# A nanobody against an archaeal formylmethanofuran dehydrogenase subunit E domain

## The starting interface

The starting design was a 113-residue nanobody, seated on a largely helical patch of an archaeal formylmethanofuran dehydrogenase subunit E domain-containing protein. All structures and binding effects described here were computed, and none was measured.

Target sequence: MHIQHRHGQMQHMKAAYEKYSGGTGGLELVRAKELLSFAVRFHGHLGPFLVLGLRAGLTARRLIGAPSSVEVCVFPRPPLSCVIDGVQVSSGCTLGNGRLTVNPTDDKLKVKLVFRSEKGAVMVSLVRDVVESLLSKMPAKKEELEEYAMSLLGEDEQCLFLIEMRKDLGTSCS

Starting nanobody: DVQLVESGGGLVQPGGSLRLSCAASESISGPISMAWYRQGPGEQRELVAVITIGDRTKYADSVKGRFTISRDNAKNMVYLLMSNLRPEDTAVYYCNRYRRGPWGQGTQVTVSS

Predicted starting complex, target first:
Amino acid sequence: MHIQHRHGQMQHMKAAYEKYSGGTGGLELVRAKELLSFAVRFHGHLGPFLVLGLRAGLTARRLIGAPSSVEVCVFPRPPLSCVIDGVQVSSGCTLGNGRLTVNPTDDKLKVKLVFRSEKGAVMVSLVRDVVESLLSKMPAKKEELEEYAMSLLGEDEQCLFLIEMRKDLGTSCS
Amino acid sequence: DVQLVESGGGLVQPGGSLRLSCAASESISGPISMAWYRQGPGEQRELVAVITIGDRTKYADSVKGRFTISRDNAKNMVYLLMSNLRPEDTAVYYCNRYRRGPWGQGTQVTVSS
């Protein structure tokens, strides 16, 4: 009762972020699913790249705290561009609040995000072989695609992302 | 729930080979990361090999160059080809989604002269 009544949605989401380990723990998975439910309402559907964008922001929060900015280098069409909506939800960096920048690319396998905070910077990139496998093998039917997308919350972060801590100077995902 | 059934274990002489198989009783329709683990007598379960969504592979140092993880997505099968087996490879071998439980019964591999 205290968390929901006295602390509201902000405290609930903070607890979800703090418990996220990048893995598949039971309570951590429940918290990530709650955050994803919000992302689906925002985005309009549940797809794999929405989930992967959400996860990238959760990884960044774990490593450098709440980001003050994110730069997203991505092919500018769905499904890859759906990472943009996912990361807005998990990072709190949005186009509207001026903290998110999108750099479109012609590279159909590139999904790279640079997050910055007072603690430093981190680049979170989808491994290119992972992007290729998703584009060629993810299910086409809506119900199967949604079930698969949900399952990506449980994939190990090191199997999905290349994660590189960076100094503040000169880092760009271009 | 996905259940995984390991098979292909047995008794083999040092230097021999075995291929373990892992069949899912129910599967997710898209690519997932899979792993083999093993647990020797009185030991904790340890990671042996991983195959990622992108088909990259990783191996424990103790098995590099001797073991090969692979999969056939059309058959929902994951394999562990074990070559040049040693007595210290004796264990119950388990497959699972990487870093996930629950665990199946596993398949016993015994390497003995």

Residues are numbered sequentially along each chain, without an antibody numbering scheme. The nanobody's CDR1 loop lay against the target's Lys137, Pro139, Glu144 and Tyr148. CDR2 packed on the target's Val130 and formed salt bridges with its Asp129 and Lys137, while CDR3 met its Ser151, Asp156 and Cys159. All three loops touched the target's Glu155. Each candidate was made from, and compared with, the working design, meaning the best so far.

## CDR1 and the CDR2 turn

The first candidate put isoleucine in place of Pro31 and asparagine in place of Gly54. The proline had packed on the target's Lys137 and Tyr148, with a backbone hydrogen bond to the latter; the glycine had only grazed its Asp129, Val130 and Ser133. The predicted interaction was greatly weakened. No reliable pose emerged, and the two mutations could not be judged separately.

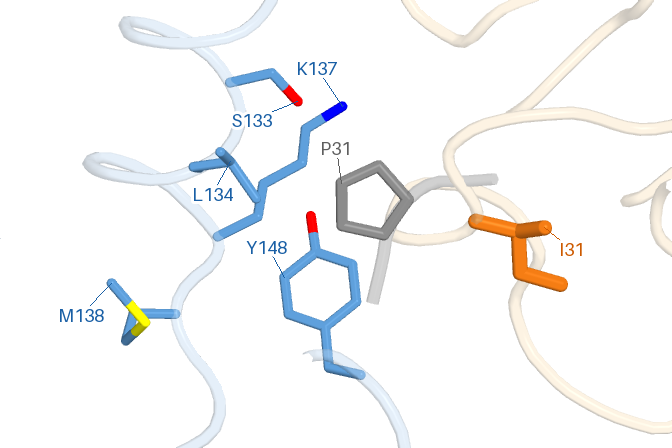
Isoleucine in place of Pro31 near the target's Lys137 and Tyr148, with the old side chain gray, the new one orange and target residues blue. Throughout, dashed lines are the polar contacts of just the one model drawn; only those that persist from model to model count as bonds in the text.

Next, isoleucine in place of Pro31 was tried alone, at the same contact with the target's Lys137 and Tyr148. The target was predicted to find this a far looser partner. The model could not place it confidently. Proline's ring restrains the backbone and may have shaped the loop for that contact, which a hydrophobic side chain alone would not do.

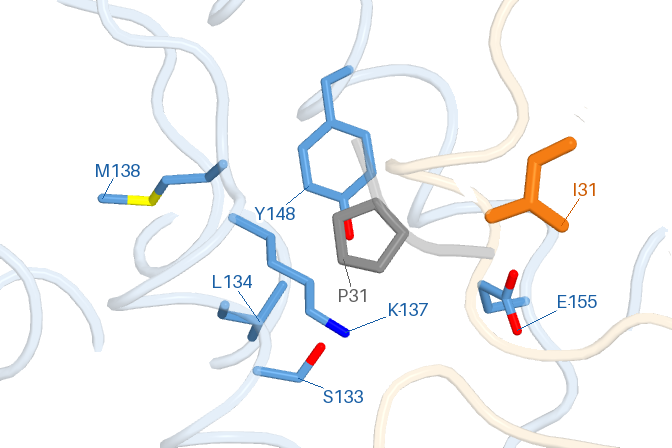
Isoleucine in place of Pro31, with the target's Leu134, Lys137 and Tyr148.

Phenylalanine in place of Gly54 added a ring where the binder had skimmed the target's Asp129, Val130 and Ser133. The binder's modelled hold was much weaker, with no dependable pose. Light contact need not mean spare room: glycine probably allowed a close approach, or a turn that other residues adopt poorly.

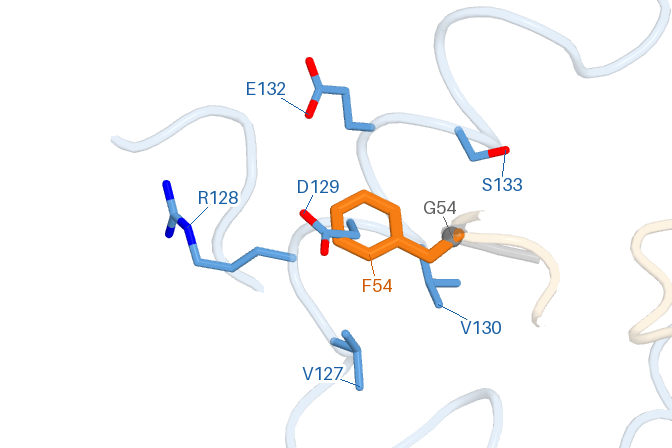
Phenylalanine in place of Gly54, beside the target's Asp129, Val130 and Ser133.

## Around the target's Glu155

Isoleucine in place of Arg97 removed a side chain that had formed a salt bridge with the target's Glu155 and a hydrogen bond to its Ser151 backbone. This binder was expected to bind far worse. Its position was unresolved, plausibly because isoleucine can supply neither polar interaction.

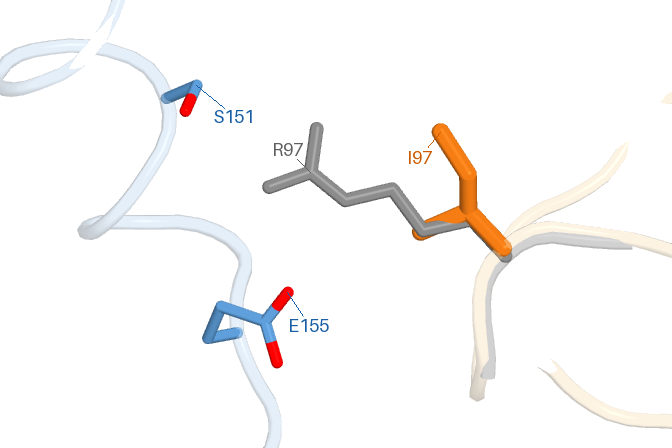
Isoleucine in place of Arg97, with the target's Ser151 and Glu155.

Another candidate had leucine in place of Ile53, which had packed on the target's Val130 and Glu155 and hydrogen-bonded through its backbone to Ser133. The computed interaction was sharply weakened, and no convincing complex formed. The two side chains are the same size but branch differently, suggesting that this site was sensitive to shape.

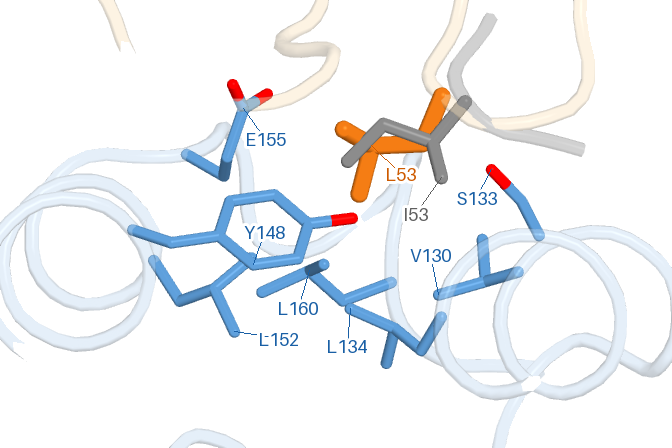
Leucine in place of Ile53, among the target's Val130, Ser133, Leu134 and Glu155.

## Across the three loops

Arginine in place of Gly30 was paired with leucine in place of Arg100. The glycine had brushed the target's Lys137, Pro139 and Tyr148, and the arginine its Gly154. The target was expected to find this a much looser partner. No trustworthy pose was found. Crowding at position 30 was possible, but such faint contacts did not explain the loss.

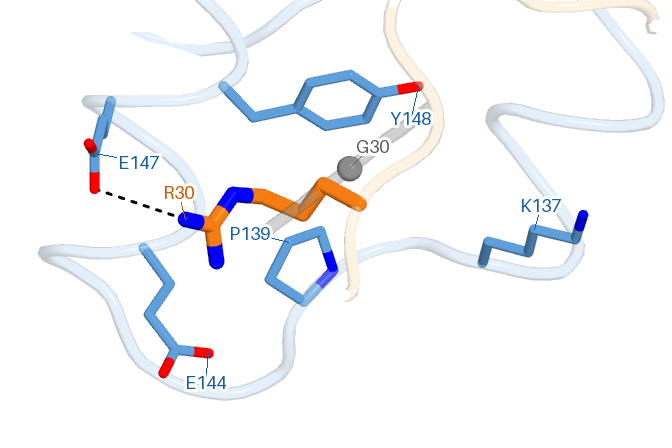
Arginine in place of Gly30, near the target's Lys137, Pro139 and Tyr148.

Arginine in place of Ser33 came with valine in place of Arg56. The serine had hydrogen-bonded to the target's Glu155 through both backbone and side chain; Arg56 had packed on its Val127 and paired with its Asp129. The predicted hold was far weaker, without a settled pose. Either bulk at the serine's position or the missing salt bridge could have been responsible.

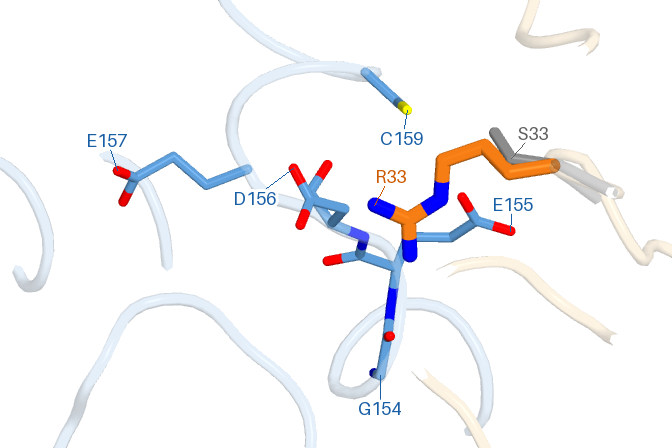
Arginine in place of Ser33, with the target's Glu155, Asp156 and Cys159.

Tyrosine in place of Arg56 and leucine in place of Arg100 altered the contacts with the target's Val127 and Asp129 and the light touch on its Gly154. The binder was predicted to bind much worse and could not be reliably docked. Tyrosine cannot form a salt bridge, although the leucine may also have contributed.

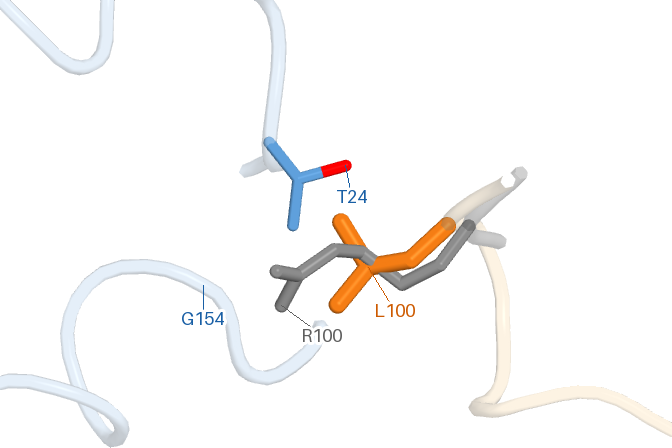
Leucine in place of Arg100, with the target's Thr24 and Gly154.

Aspartate in place of Gly54 and glutamate in place of Arg97 changed the close approach to the target's Asp129 and the bonds to its Ser151 and Glu155. The modelled interaction was severely weakened, leaving no credible pose. Both new acids would have faced target acids, so repulsion may have compounded the loss of the glycine and arginine.

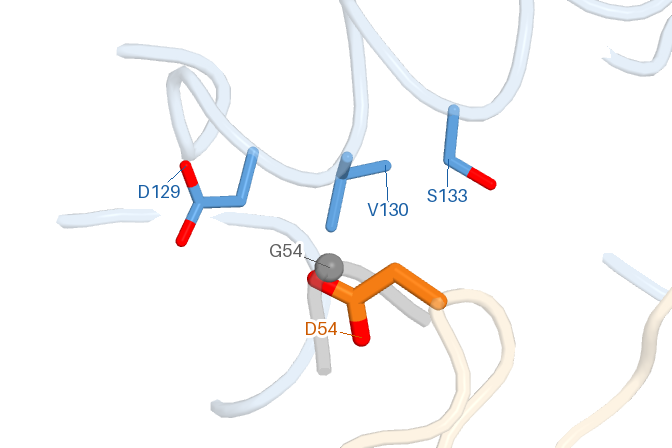
Aspartate in place of Gly54, beside the target's Asp129, Val130 and Ser133.

One candidate combined arginine in place of Ser29, which had packed on the target's Pro139 and Glu144, with histidine in place of Lys58, which had no steady contact. The target was predicted to find it a tighter partner, and it became the working design. Arg29 kept the packing and added a salt bridge to Glu144, while His58 made no lasting contact. The pose shifted, and the binder's Arg100 now packed on the target's Gly154. The new charge pair was the likeliest benefit, though neither mutation was tested alone.

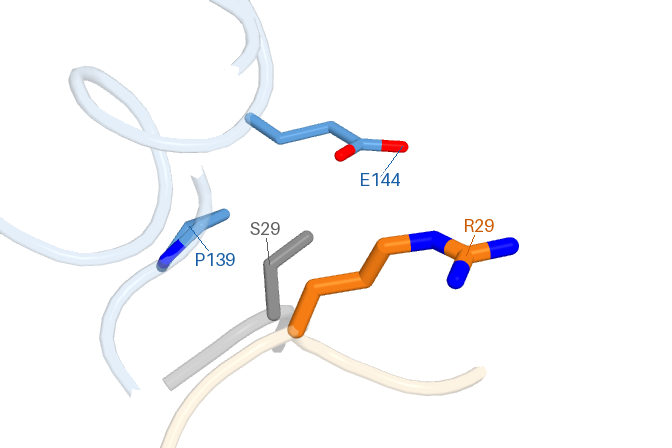
Arginine in place of Ser29, with the target's Pro139 and Glu144.

Aspartate in place of Tyr59, which had no stable contact, accompanied asparagine in place of Arg100, which had rested on the target's Gly154. The computed hold was weaker. Neither new residue engaged the target steadily, and as the pose moved, the binder's Ile28 lost its packing on the target's Tyr148 and Ser151. The lost packing may have mattered, but could not be assigned to either mutation.

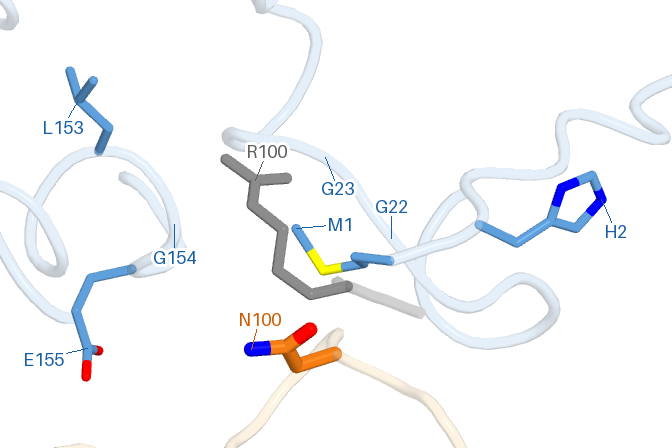
Asparagine in place of Arg100, near the target's Leu153, Gly154 and Glu155.

Isoleucine in place of Pro31 returned, now with lysine in place of Arg56. The old residues had contacted the target's Lys137 and Tyr148, and its Asp129, respectively. This binder was expected to bind far worse, and its placement was uncertain. The isoleucine had been enough to do that earlier, so little was learned about lysine.

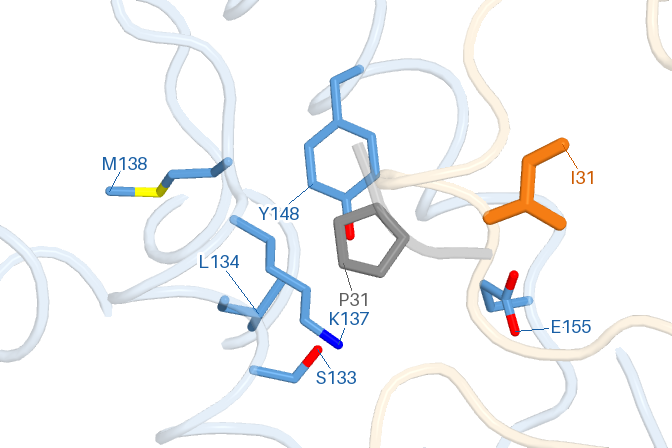
Isoleucine in place of Pro31, beside the target's Ser133, Lys137 and Tyr148.

Valine in place of Arg56, the partner of the target's Asp129, was combined with histidine in place of Tyr98, which had packed on its Asp156 and Cys159. The predicted interaction was greatly weakened, with no reliable arrangement of the chains. Losing the charge pair, shrinking the ring, or both could have accounted for it.

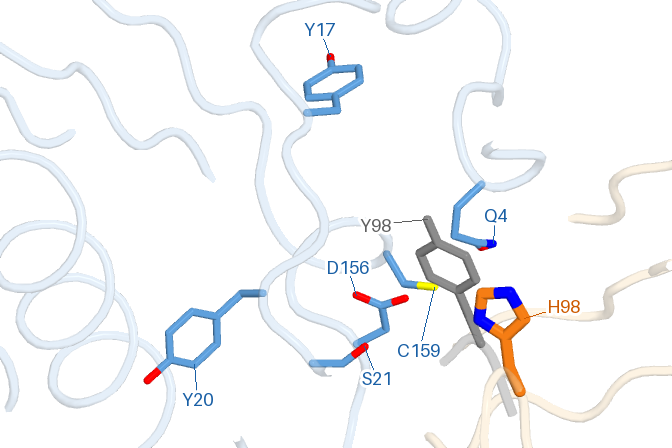
Histidine in place of Tyr98, with the target's Asp156 and Cys159.

Aspartate in place of Pro31 and leucine in place of Gly54 revisited the contact with the target's Lys137 and Tyr148 and the approach to its Asp129, Val130 and Ser133. The target was expected to find this a far looser partner. Again no pose was dependable, consistent with both positions needing their particular backbone geometry.

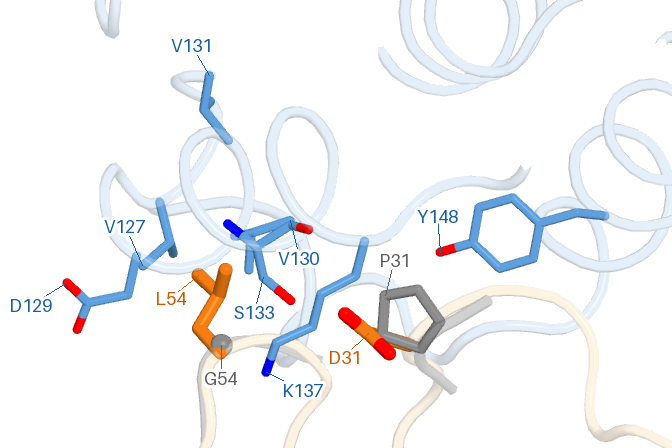
Aspartate in place of Pro31 and leucine in place of Gly54, with the target's Val130, Ser133, Lys137 and Tyr148.

## The edges of CDR1 and CDR3

Phenylalanine in place of Ile28, which had packed on the target's Tyr148 and Ser151, came with leucine in place of Gly101, which had no steady contact. The modelled hold was about unchanged, and the working design was kept. Neither new side chain made persistent contact. In the shifted pose, the binder's Arg29 left the target's Pro139 but gained a salt bridge to its Glu147, perhaps offsetting the lost packing.

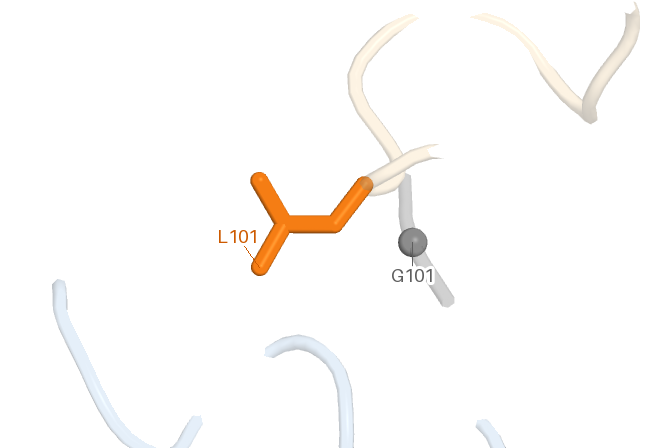
Leucine in place of Gly101, with no target residue close enough to be drawn.

Histidine in place of Arg100 changed only the residue lying against the target's Gly154. This binder was predicted to bind better and became the working design. The pose adjusted, and His100 retained the packing while adding a hydrogen bond to the Gly154 backbone. Its compact ring probably offered both a packing surface and a well-placed polar group, a combination the arginine and asparagine had not shown.

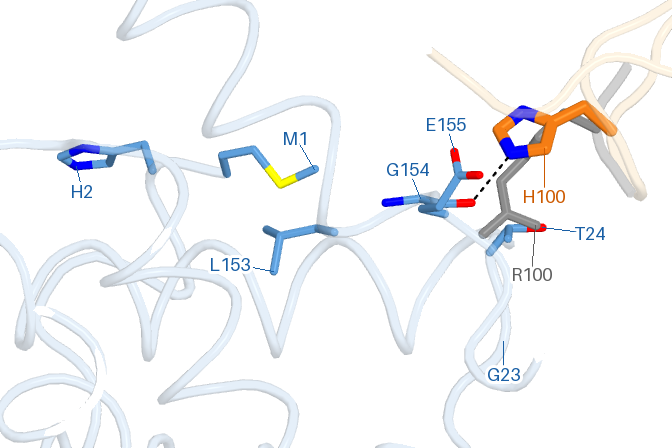
Histidine in place of Arg100, with the target's Leu153, Gly154 and Glu155.

## The whole interface

The best design overall carried Arg29, His58 and His100. It was predicted to bind far better than the start, with a confidently modelled interface.

Final nanobody: DVQLVESGGGLVQPGGSLRLSCAASESIRGPISMAWYRQGPGEQRELVAVITIGDRTHYADSVKGRFTISRDNAKNMVYLLMSNLRPEDTAVYYCNRYRHGPWGQGTQVTVSS

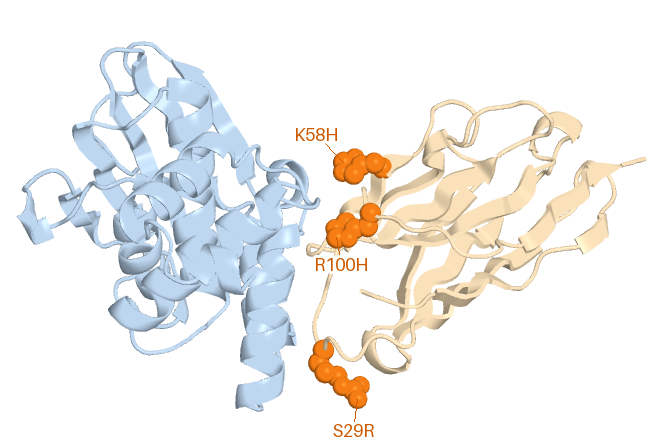
The final complex, with the target pale blue, the binder pale orange and the side chains that differ from the start as orange spheres.

The predictions favored keeping the binder's Pro31 against the target's Tyr148, the branching of Ile53 against its Val130, glycine at binder position 54, and the positive Arg97 at the target's Glu155. Single mutations at each were very costly, so they argued against added bulk at 54, loss of charge at 97, and even conservative swaps at 53.

On less direct evidence, they favored the binder's small, polar Ser33, aromatic Tyr98, and Arg56 facing the target's Asp129. The salt bridges from the binder's Asp55 to the target's Lys137 and from its Arg99 to the target's Asp156 persisted but were never tested. Acids facing this mostly acidic surface looked best avoided. The predicted gains lay at the edges, with a long positive side chain at binder position 29 reaching the target's Glu144, and a hydrogen-bonding ring at position 100 meeting its Gly154 backbone.